The target is a hydrogenase maturation protease.

Target sequence: MSARVLVAGIGNIFLGDDGFGVVAARRLAEDDLPAGVEVEDYGIRCLHLAFALLEPPELLIVLDAAGRGGPPGSLYVIEPILDAPTQASDAHSASLATVFSSVRAMGGSLPPVRVVGCEPASLDEGIGLSAQVEGAVEPALALVRNILDERAGGGKG

Starting nanobody, numbered sequentially along the chain: QVQLQESGGGLVQAGGSLRLSCAASGTIVRINAMGWYRQAPGKEREFVAAIPDDGSIFYADSVKGRFTISRDNAKNTVYLQMNSLKPEDTAVYYCAVIRLDRSGREPQFYWGQGTQVTVSS

Predicted structure:
Amino acid sequence: MSARVLVAGIGNIFLGDDGFGVVAARRLAEDDLPAGVEVEDYGIRCLHLAFALLEPPELLIVLDAAGRGGPPGSLYVIEPILDAPTQASDAHSASLATVFSSVRAMGGSLPPVRVVGCEPASLDEGIGLSAQVEGAVEPALALVRNILDERAGGGKG
Amino acid sequence: QVQLQESGGGLVQAGGSLRLSCAASGTIVRINAMGWYRQAPGKEREFVAAIPDDGSIFYADSVKGRFTISRDNAKNTVYLQMNSLKPEDTAVYYCAVIRLDRSGREPQFYWGQGTQVTVSS
């Protein structure tokens, strides 16, 4: 059986660059994806993602805005600490922390998680990504594809 | 505050069907999701199916294709149609109502008293 991977876009499209994860997930959904890979736009619907994780995938990849003090549009691959509350240096969103706590409260176990995060330029009210963050969308999808290739033993791995 | 009344359990032979229902009553301001869990003797309570208020549907892998969840929002009632039942489905089935506070940070669960489903071979 093929490995199962869930790629989840999260964030609030009404808060500028906080929409990064949703935009990236929607674009990824337009591509041909390997067998066993699903992509979904969850937006701010924490319960929906938590329910999906009760039948856990083998890997959860989260697309999310993530402020770490870098230049706007910078991309990060983060492996969050699942057993502890959000660390000050971890810079992942409160929404993701709520998903994790909800899964545990629902009696589930979290799979391995990777966050592909993008440094926001602006989180002000408004629909649409800044130029810096818009420009990072395709590179972010390339990072997701690299993670997927590594799991499949893609190429010579 | 929220009261849940399950019905529809019983004894059935393998391959048979049952339909569970659960009506929520009391002071109900907002229900974010309704669903079903089950607990077999000596096992942990496990997720079966859920239906959030937007109509999305989630199933445990063990019941996909055999069970169907549906919801009547006007009656605050959730249903579980269980077909092709197996002895492994024997459990107490619990209705669950899930609310999130306004911040969405902490889910609150409300549970029914449970209804016994027994599937004989």
């Amino acid at each position: 059986m093929s490995a199962r991977v869930l790629v989840a876009g999260i964030g609030n499209i009404f808060l500028g660059d906080d929409g990064f994860g949703v935009v990236a997930a929607r674009r990824l959904a337009e591509d041909d994806l390997p067998a066993g890979v699903e992509v979904e736009d969850y937006g701010i619907r924490c319960l929906h993602l938590a329910f999906a994780l009760l039948e856990p995938p083998e890997l959860l990849i989260v697309l999310d805005a993530a402020g770490r003090g870098g230049p706007p549009g910078s991309l990060y691959v983060i492996e969050p600490i699942l057993d502890a509350p959000t660390q000050a240096s971890d810079a992942h969103s409160a929404s993701l922390a709520t998903v994790f706590s909800s899964v545990r409260a629902m009696g589930g176990s979290l799979p391995p998680v990777r966050v592909v995060g993008c440094e926001p330029a602006s989180l002000d009210e408004g629909i649409g990504l800044s130029a810096q963050v818009e420009g990072a969308v395709e590179p972010a999808l390339a990072l997701v594809r690299n993670i997927l290739d590594e799991r499949a033993g893609g190429g010579k791995g | 505050q929220v009261q849940l009344q399950e019905s529809g359990g019983g004894l059935v032979q393998a391959g048979g069907s049952l339909r569970l229902s659960c009506a929520a009553s009391g002071t109900i301001v907002r229900i974010n999701a309704m669903g079903w869990y089950r607990q077999a003797p000596g096992k942990e309570r496990e997720f079966v199916a859920a239906i959030p208020d937007d109509g999305s549907i989630f199933y445990a892998d063990s019941v996909k294709g055999r069970f169907t969840i549906s919801r009547d929002n006007a009656k605050n009632t959730v249903y579980l149609q269980m077909n092709s039942l197996k002895p492994e489905d024997t459990a107490v089935y619990y209705c669950a109502v899930i609310r999130l506070d306004r911040s969405g940070r902490e889910p609150q669960f409300y549970w029914g008293q449970g209804t016994q489903v027994t599937v004989s071979s």

All structures and outcomes here are computed predictions, and none was measured in the laboratory.

## Design 1

R105Y + P107T alters the binder's CDR3, where Arg105 grazes target Thr98 and Ser101, and Pro107 rests on target Ser102. Were the binder to take on this pair, the predicted result would be a loss of binding, so the starting design stays. The variant has no reliable pose, and neither mutation can be blamed alone.

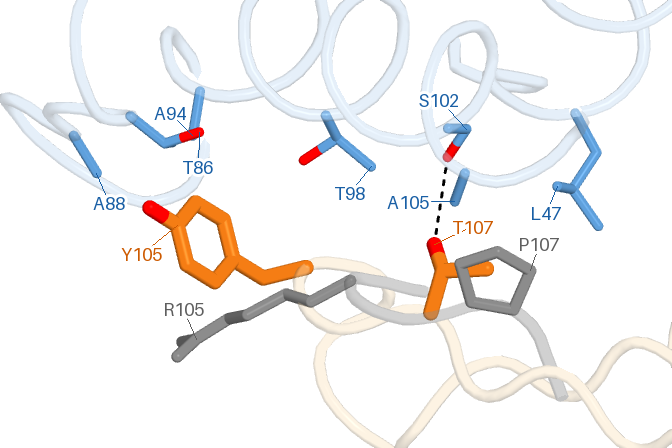
R105Y + P107T near target Thr98, Ser102 and Ala105, with old side chains gray, new ones orange and target residues blue. In every panel, a dashed line is a polar contact in that particular model; the description keeps to bonds found in a majority of the models.

## Design 2

P52T + D54T + F58Y changes CDR2, where Pro52 and Phe58 lie against target His48 and Phe51, and Asp54 hydrogen-bonds to that histidine. Relative to the starting design, these mutations make a poorer predicted binder and are dropped. The new side chains cannot be placed with confidence, but changing several partners of His48 at once may disturb its fit.

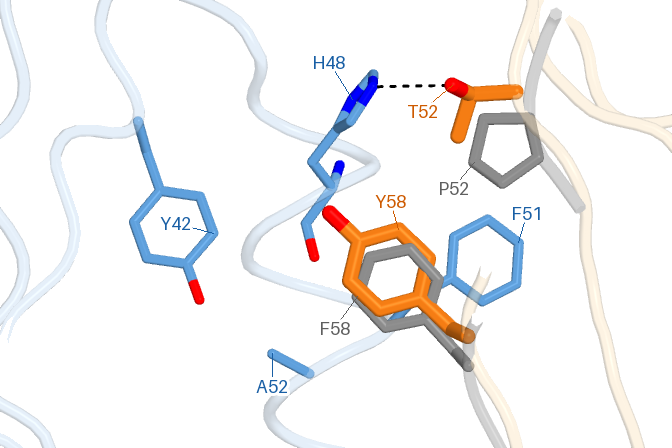
P52T + F58Y beside target His48, Phe51 and Ala52.

## Design 3

D54N + I98M replaces the aspartate bonded to target His48 and a CDR3 isoleucine that contacts target Leu47 and Phe51. With both introduced, predicted affinity falls sharply, and the starting design is kept. No dependable pose emerges. The lost charge, or the exchange of a branched side chain for flexible methionine, could be responsible.

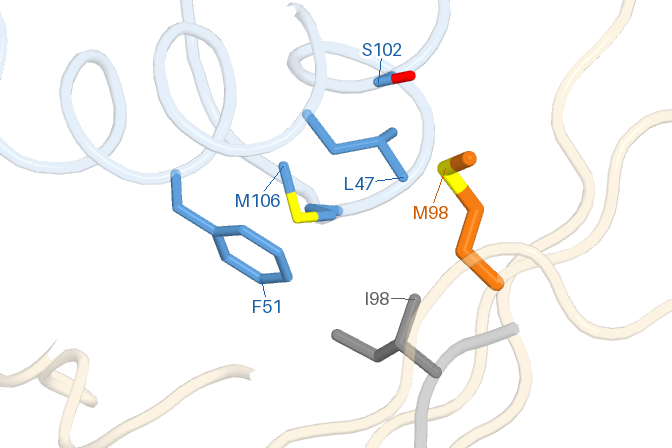
I98M among target Leu47, Phe51, Ser102 and Met106.

## Design 4

D54S changes only the CDR2 aspartate that hydrogen-bonds to target His48. Were the starting design to adopt it, binding would be expected to weaken, so it is set aside. The pose is uncertain, but serine, being shorter and uncharged, is plausibly a poor substitute for a carboxylate beside the histidine.

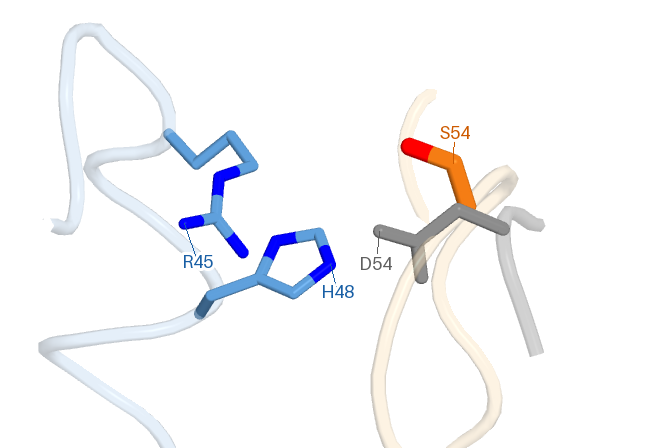
D54S near target Arg45 and His48.

## Design 5

R105E + P107V returns to the CDR3 arginine that brushes target Thr98 and Ser101 and the proline that sits on target Ser102. Relative to the starting design, the pair makes a better predicted binder and is carried forward. Binder Glu105 only skims Thr98, while Val107 keeps the contact with Ser102. Such similar contacts do not explain the gain, which might come from the charge reversal or from freeing the loop of proline's constraint.

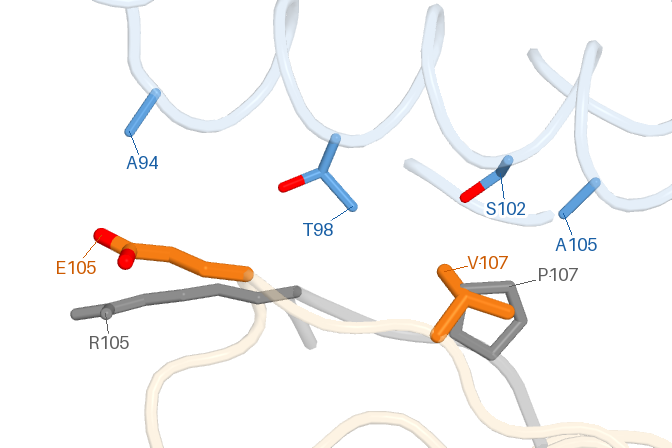
R105E + P107V near target Thr98, Ser102 and Ala105.

## Design 6

F58L + Y59I + L100D spans two binder loops. In CDR2, Phe58 contacts target His48, Phe51 and Ala52, and Tyr59 just reaches target Glu55. In CDR3, Leu100 meets target Leu47. With these mutations introduced, predicted affinity falls far below that of Design 5, which is retained. No trustworthy pose results. Putting a charge against Leu47 and removing aromatic rings are both plausible costs.

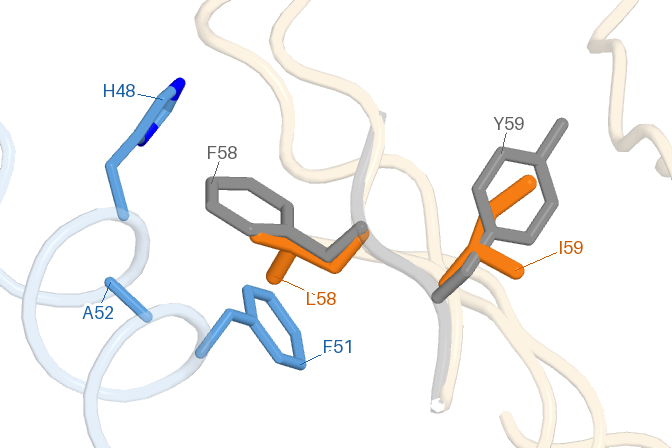
F58L + Y59I laid onto the earlier design's pose, near target His48, Phe51 and Ala52.

## Design 7

N32I + F109W replaces a CDR1 asparagine touching target Leu47 and a CDR3 phenylalanine lying on target Ala105 and Met106. Were the best design so far to take on both, the predicted result would be a large loss of binding, so neither is kept. The complex cannot be modelled confidently. Tryptophan may be too bulky here, although its effect is not separated from that of N32I.

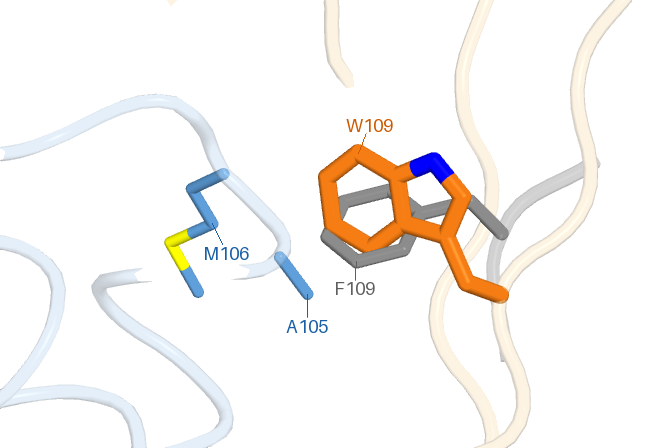
F109W beside target Ala105 and Met106.

## Design 8

S56G + F109Y removes a CDR2 serine that hydrogen-bonds to target His48 and adds a hydroxyl to the ring contacting target Ala105 and Met106. Relative to the best design so far, the pair makes a much poorer predicted binder and is discarded. The new contacts are unresolved. Glycine could loosen CDR2, or the hydroxyl could sit badly on a nonpolar surface.

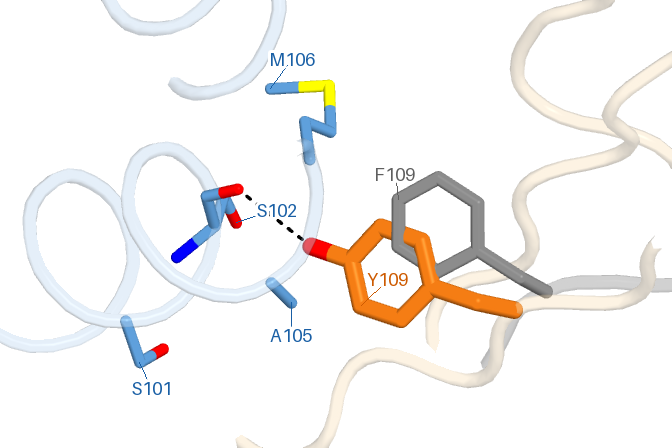
F109Y near target Ser101, Ser102, Ala105 and Met106.

## Design 9

A33Y + F58W enlarges two binder residues that touch target Phe51: Ala33 in CDR1 and Phe58 in CDR2, which also meets target His48 and Ala52. With both introduced, computed affinity drops steeply, and Design 5 remains the best design so far. Crowding around Phe51 is a reasonable guess, though there is no reliable pose to confirm it.

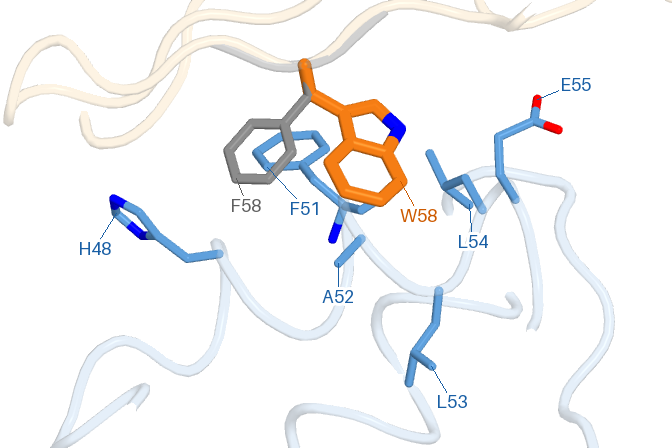
F58W laid onto the earlier design's pose, near target His48, Phe51, Ala52 and Glu55.

## Design 10

P52L replaces the CDR2 proline lying against target His48 and Phe51. Were the best design so far to take on this mutation, the predicted result would be an improvement in binding, so it is carried forward. Binder Leu52 keeps both contacts and also reaches target Leu47. Binder Asp54 stops packing against His48 but retains its hydrogen bond. The longer aliphatic side chain probably covers this hydrophobic helix face more fully.

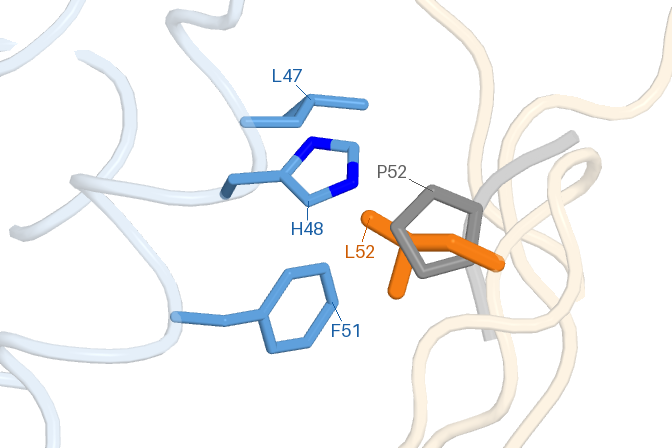
P52L beside target Leu47, His48 and Phe51.

## Design 11

D54E + F58Y lengthens the CDR2 acid bonded to target His48 and adds a hydroxyl to the ring touching target His48, Phe51 and Ala52. Relative to Design 10, the pair makes a far poorer predicted binder, and Design 10 is retained. Binder Glu54 hydrogen-bonds to His48 and lies against it, while Tyr58 bonds to the His48 backbone and still contacts Phe51 and Ala52. These contacts look favorable and do not explain the loss, a reminder that an added hydrogen bond need not improve a design.

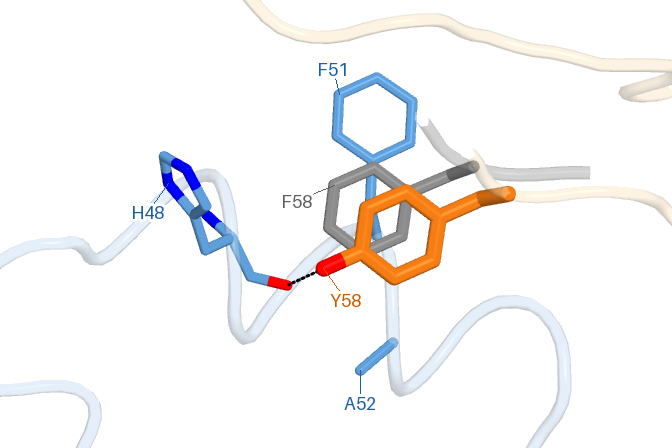
F58Y beside target His48, Phe51 and Ala52.

## Design 12

I31D + D54E + F58Y combines the same pair with a mutation of CDR1 Ile31, which has no steady target contact. As before, binder Asp54 bonds to target His48, and Phe58 touches target His48, Phe51 and Ala52. With all three introduced, predicted affinity rises above that of Design 10, and the set is carried forward.

Binder Asp31 also lacks a steady contact, yet the interface rearranges. Binder Glu54 rests against His48, Asp53 takes over the hydrogen bond, and Tyr58 contacts Phe51, Ala52 and target Glu55. That glutamate also gains a backbone hydrogen bond from binder Tyr59 and a salt bridge with framework Lys64. Meanwhile, binder Asn32 and Leu52 leave target Leu47, and framework Phe47 leaves Phe51. Only I31D distinguishes this design from Design 11, so it accounts for the reversal in this background, perhaps indirectly through loop shape or overall charge.

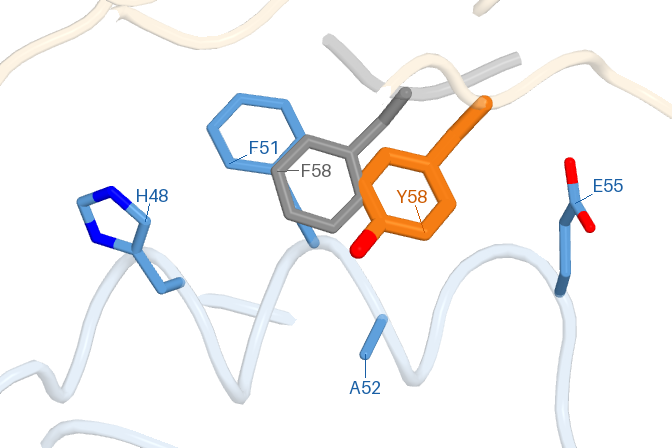
F58Y among target His48, Phe51, Ala52 and Glu55.

## Design 13

Y58F removes the hydroxyl from the CDR2 tyrosine that contacts target Phe51, Ala52 and Glu55. Were Design 12 to take on this reversion, the expected result would be a loss of binding, so Tyr58 stays. Binder Phe58 touches target His48 in place of Glu55, and framework Phe47 regains Phe51. Binder Asp53 loses its bond to His48, and Val107 its contact with target Met106. In this background, the hydroxyl seems to help seat the binder toward Glu55.

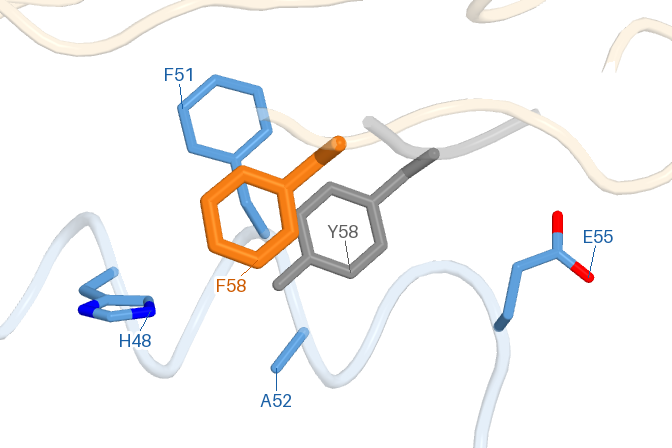
Y58F among target His48, Phe51, Ala52 and Glu55.

## Design 14

Y58V + L100V + V107F changes the same tyrosine and two CDR3 residues: Leu100, on target Leu47 and Thr98, and Val107, on target Ser102, Ala105 and Met106. Relative to the best design so far, the set makes a much poorer predicted binder and is dropped. Its placement on the target is uncertain. The new valines may fall short of their partners, or phenylalanine may overfill its site.

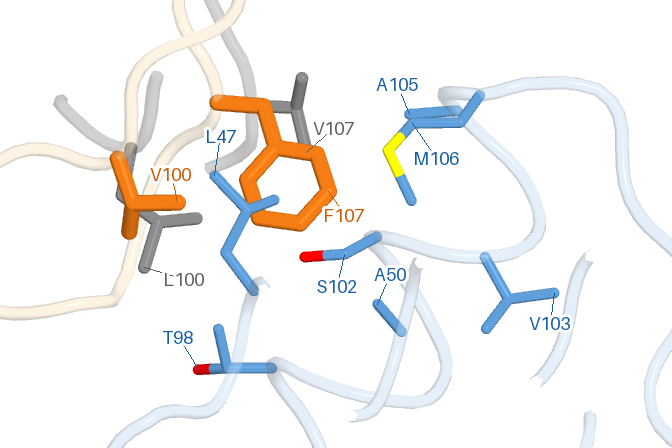
L100V + V107F laid onto the earlier design's pose, near target Leu47, Thr98, Ser102 and Met106.

## Design 15

I98Y + F109I alters CDR3, where Ile98 contacts target Phe51 and Phe109 covers target Ala105 and Met106. With the pair introduced, predicted affinity falls far below that of Design 12, and neither mutation is kept.

Binder Tyr98 reaches Phe51 and Met106, but Ile109 touches only Met106, and Val107 also leaves Ala105. Target Glu55 loses its contacts with binder Tyr58 and Tyr59 and lies near the like charge of framework Asp61. These changes probably outweigh the contacts gained by binder Phe47 with Phe51 and by binder Glu54 with target His48.

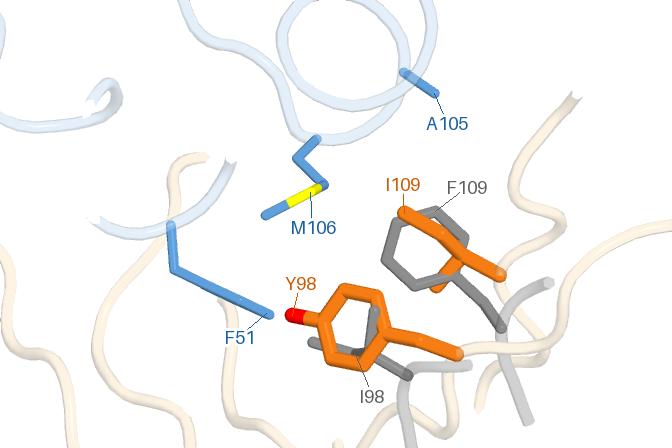
I98Y + F109I beside target Phe51, Ala105 and Met106.

## Final design and target preferences

Design 12 is the best overall. It carries I31D + P52L + D54E + F58Y + R105E + P107V, has a confidently modelled interface, and is predicted to bind far better than the starting nanobody.

Final sequence: QVQLQESGGGLVQAGGSLRLSCAASGTIVRDNAMGWYRQAPGKEREFVAAILDEGSIYYADSVKGRFTISRDNAKNTVYLQMNSLKPEDTAVYYCAVIRLDRSGEEVQFYWGQGTQVTVSS

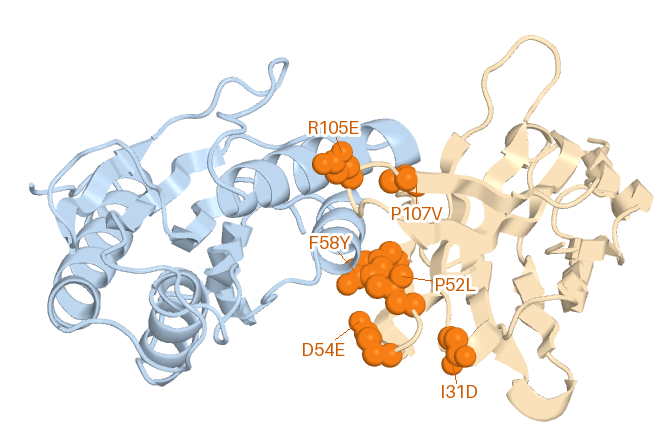
The whole final complex, with the target pale blue, the binder pale orange and side chains that differ from the start as orange spheres.

The predictions favor a binder that covers two helical patches of the target with well-fitted, largely nonpolar side chains. Around target Leu47, Phe51 and Leu54, these are small alanines at binder positions 33 and 50, aliphatic Leu52, Ile98 and Leu100, and aromatic Phe47 and Tyr58. Across target Ser102, Ala105 and Met106, they are binder Val107 and Phe109, with framework Tyr37 bonding to the Met106 backbone.

Polar contacts complete the favored interface. Target His48 pairs with acidic CDR2 residues, and target Glu55 with binder Tyr58, the Tyr59 backbone and Lys64. The binder's combination of Glu54 and Tyr58 is favored only alongside Asp31, which itself makes no steady contact.

The predictions disfavor serine at binder position 54 and, in the final background, phenylalanine at 58. On the weaker evidence of combined mutations, they also argue against other neutral residues at 54, a bulky residue at 33, tryptophan or aliphatic residues at 58, a large ring at 107, and the tested replacements of Ile98, Leu100 and Phe109.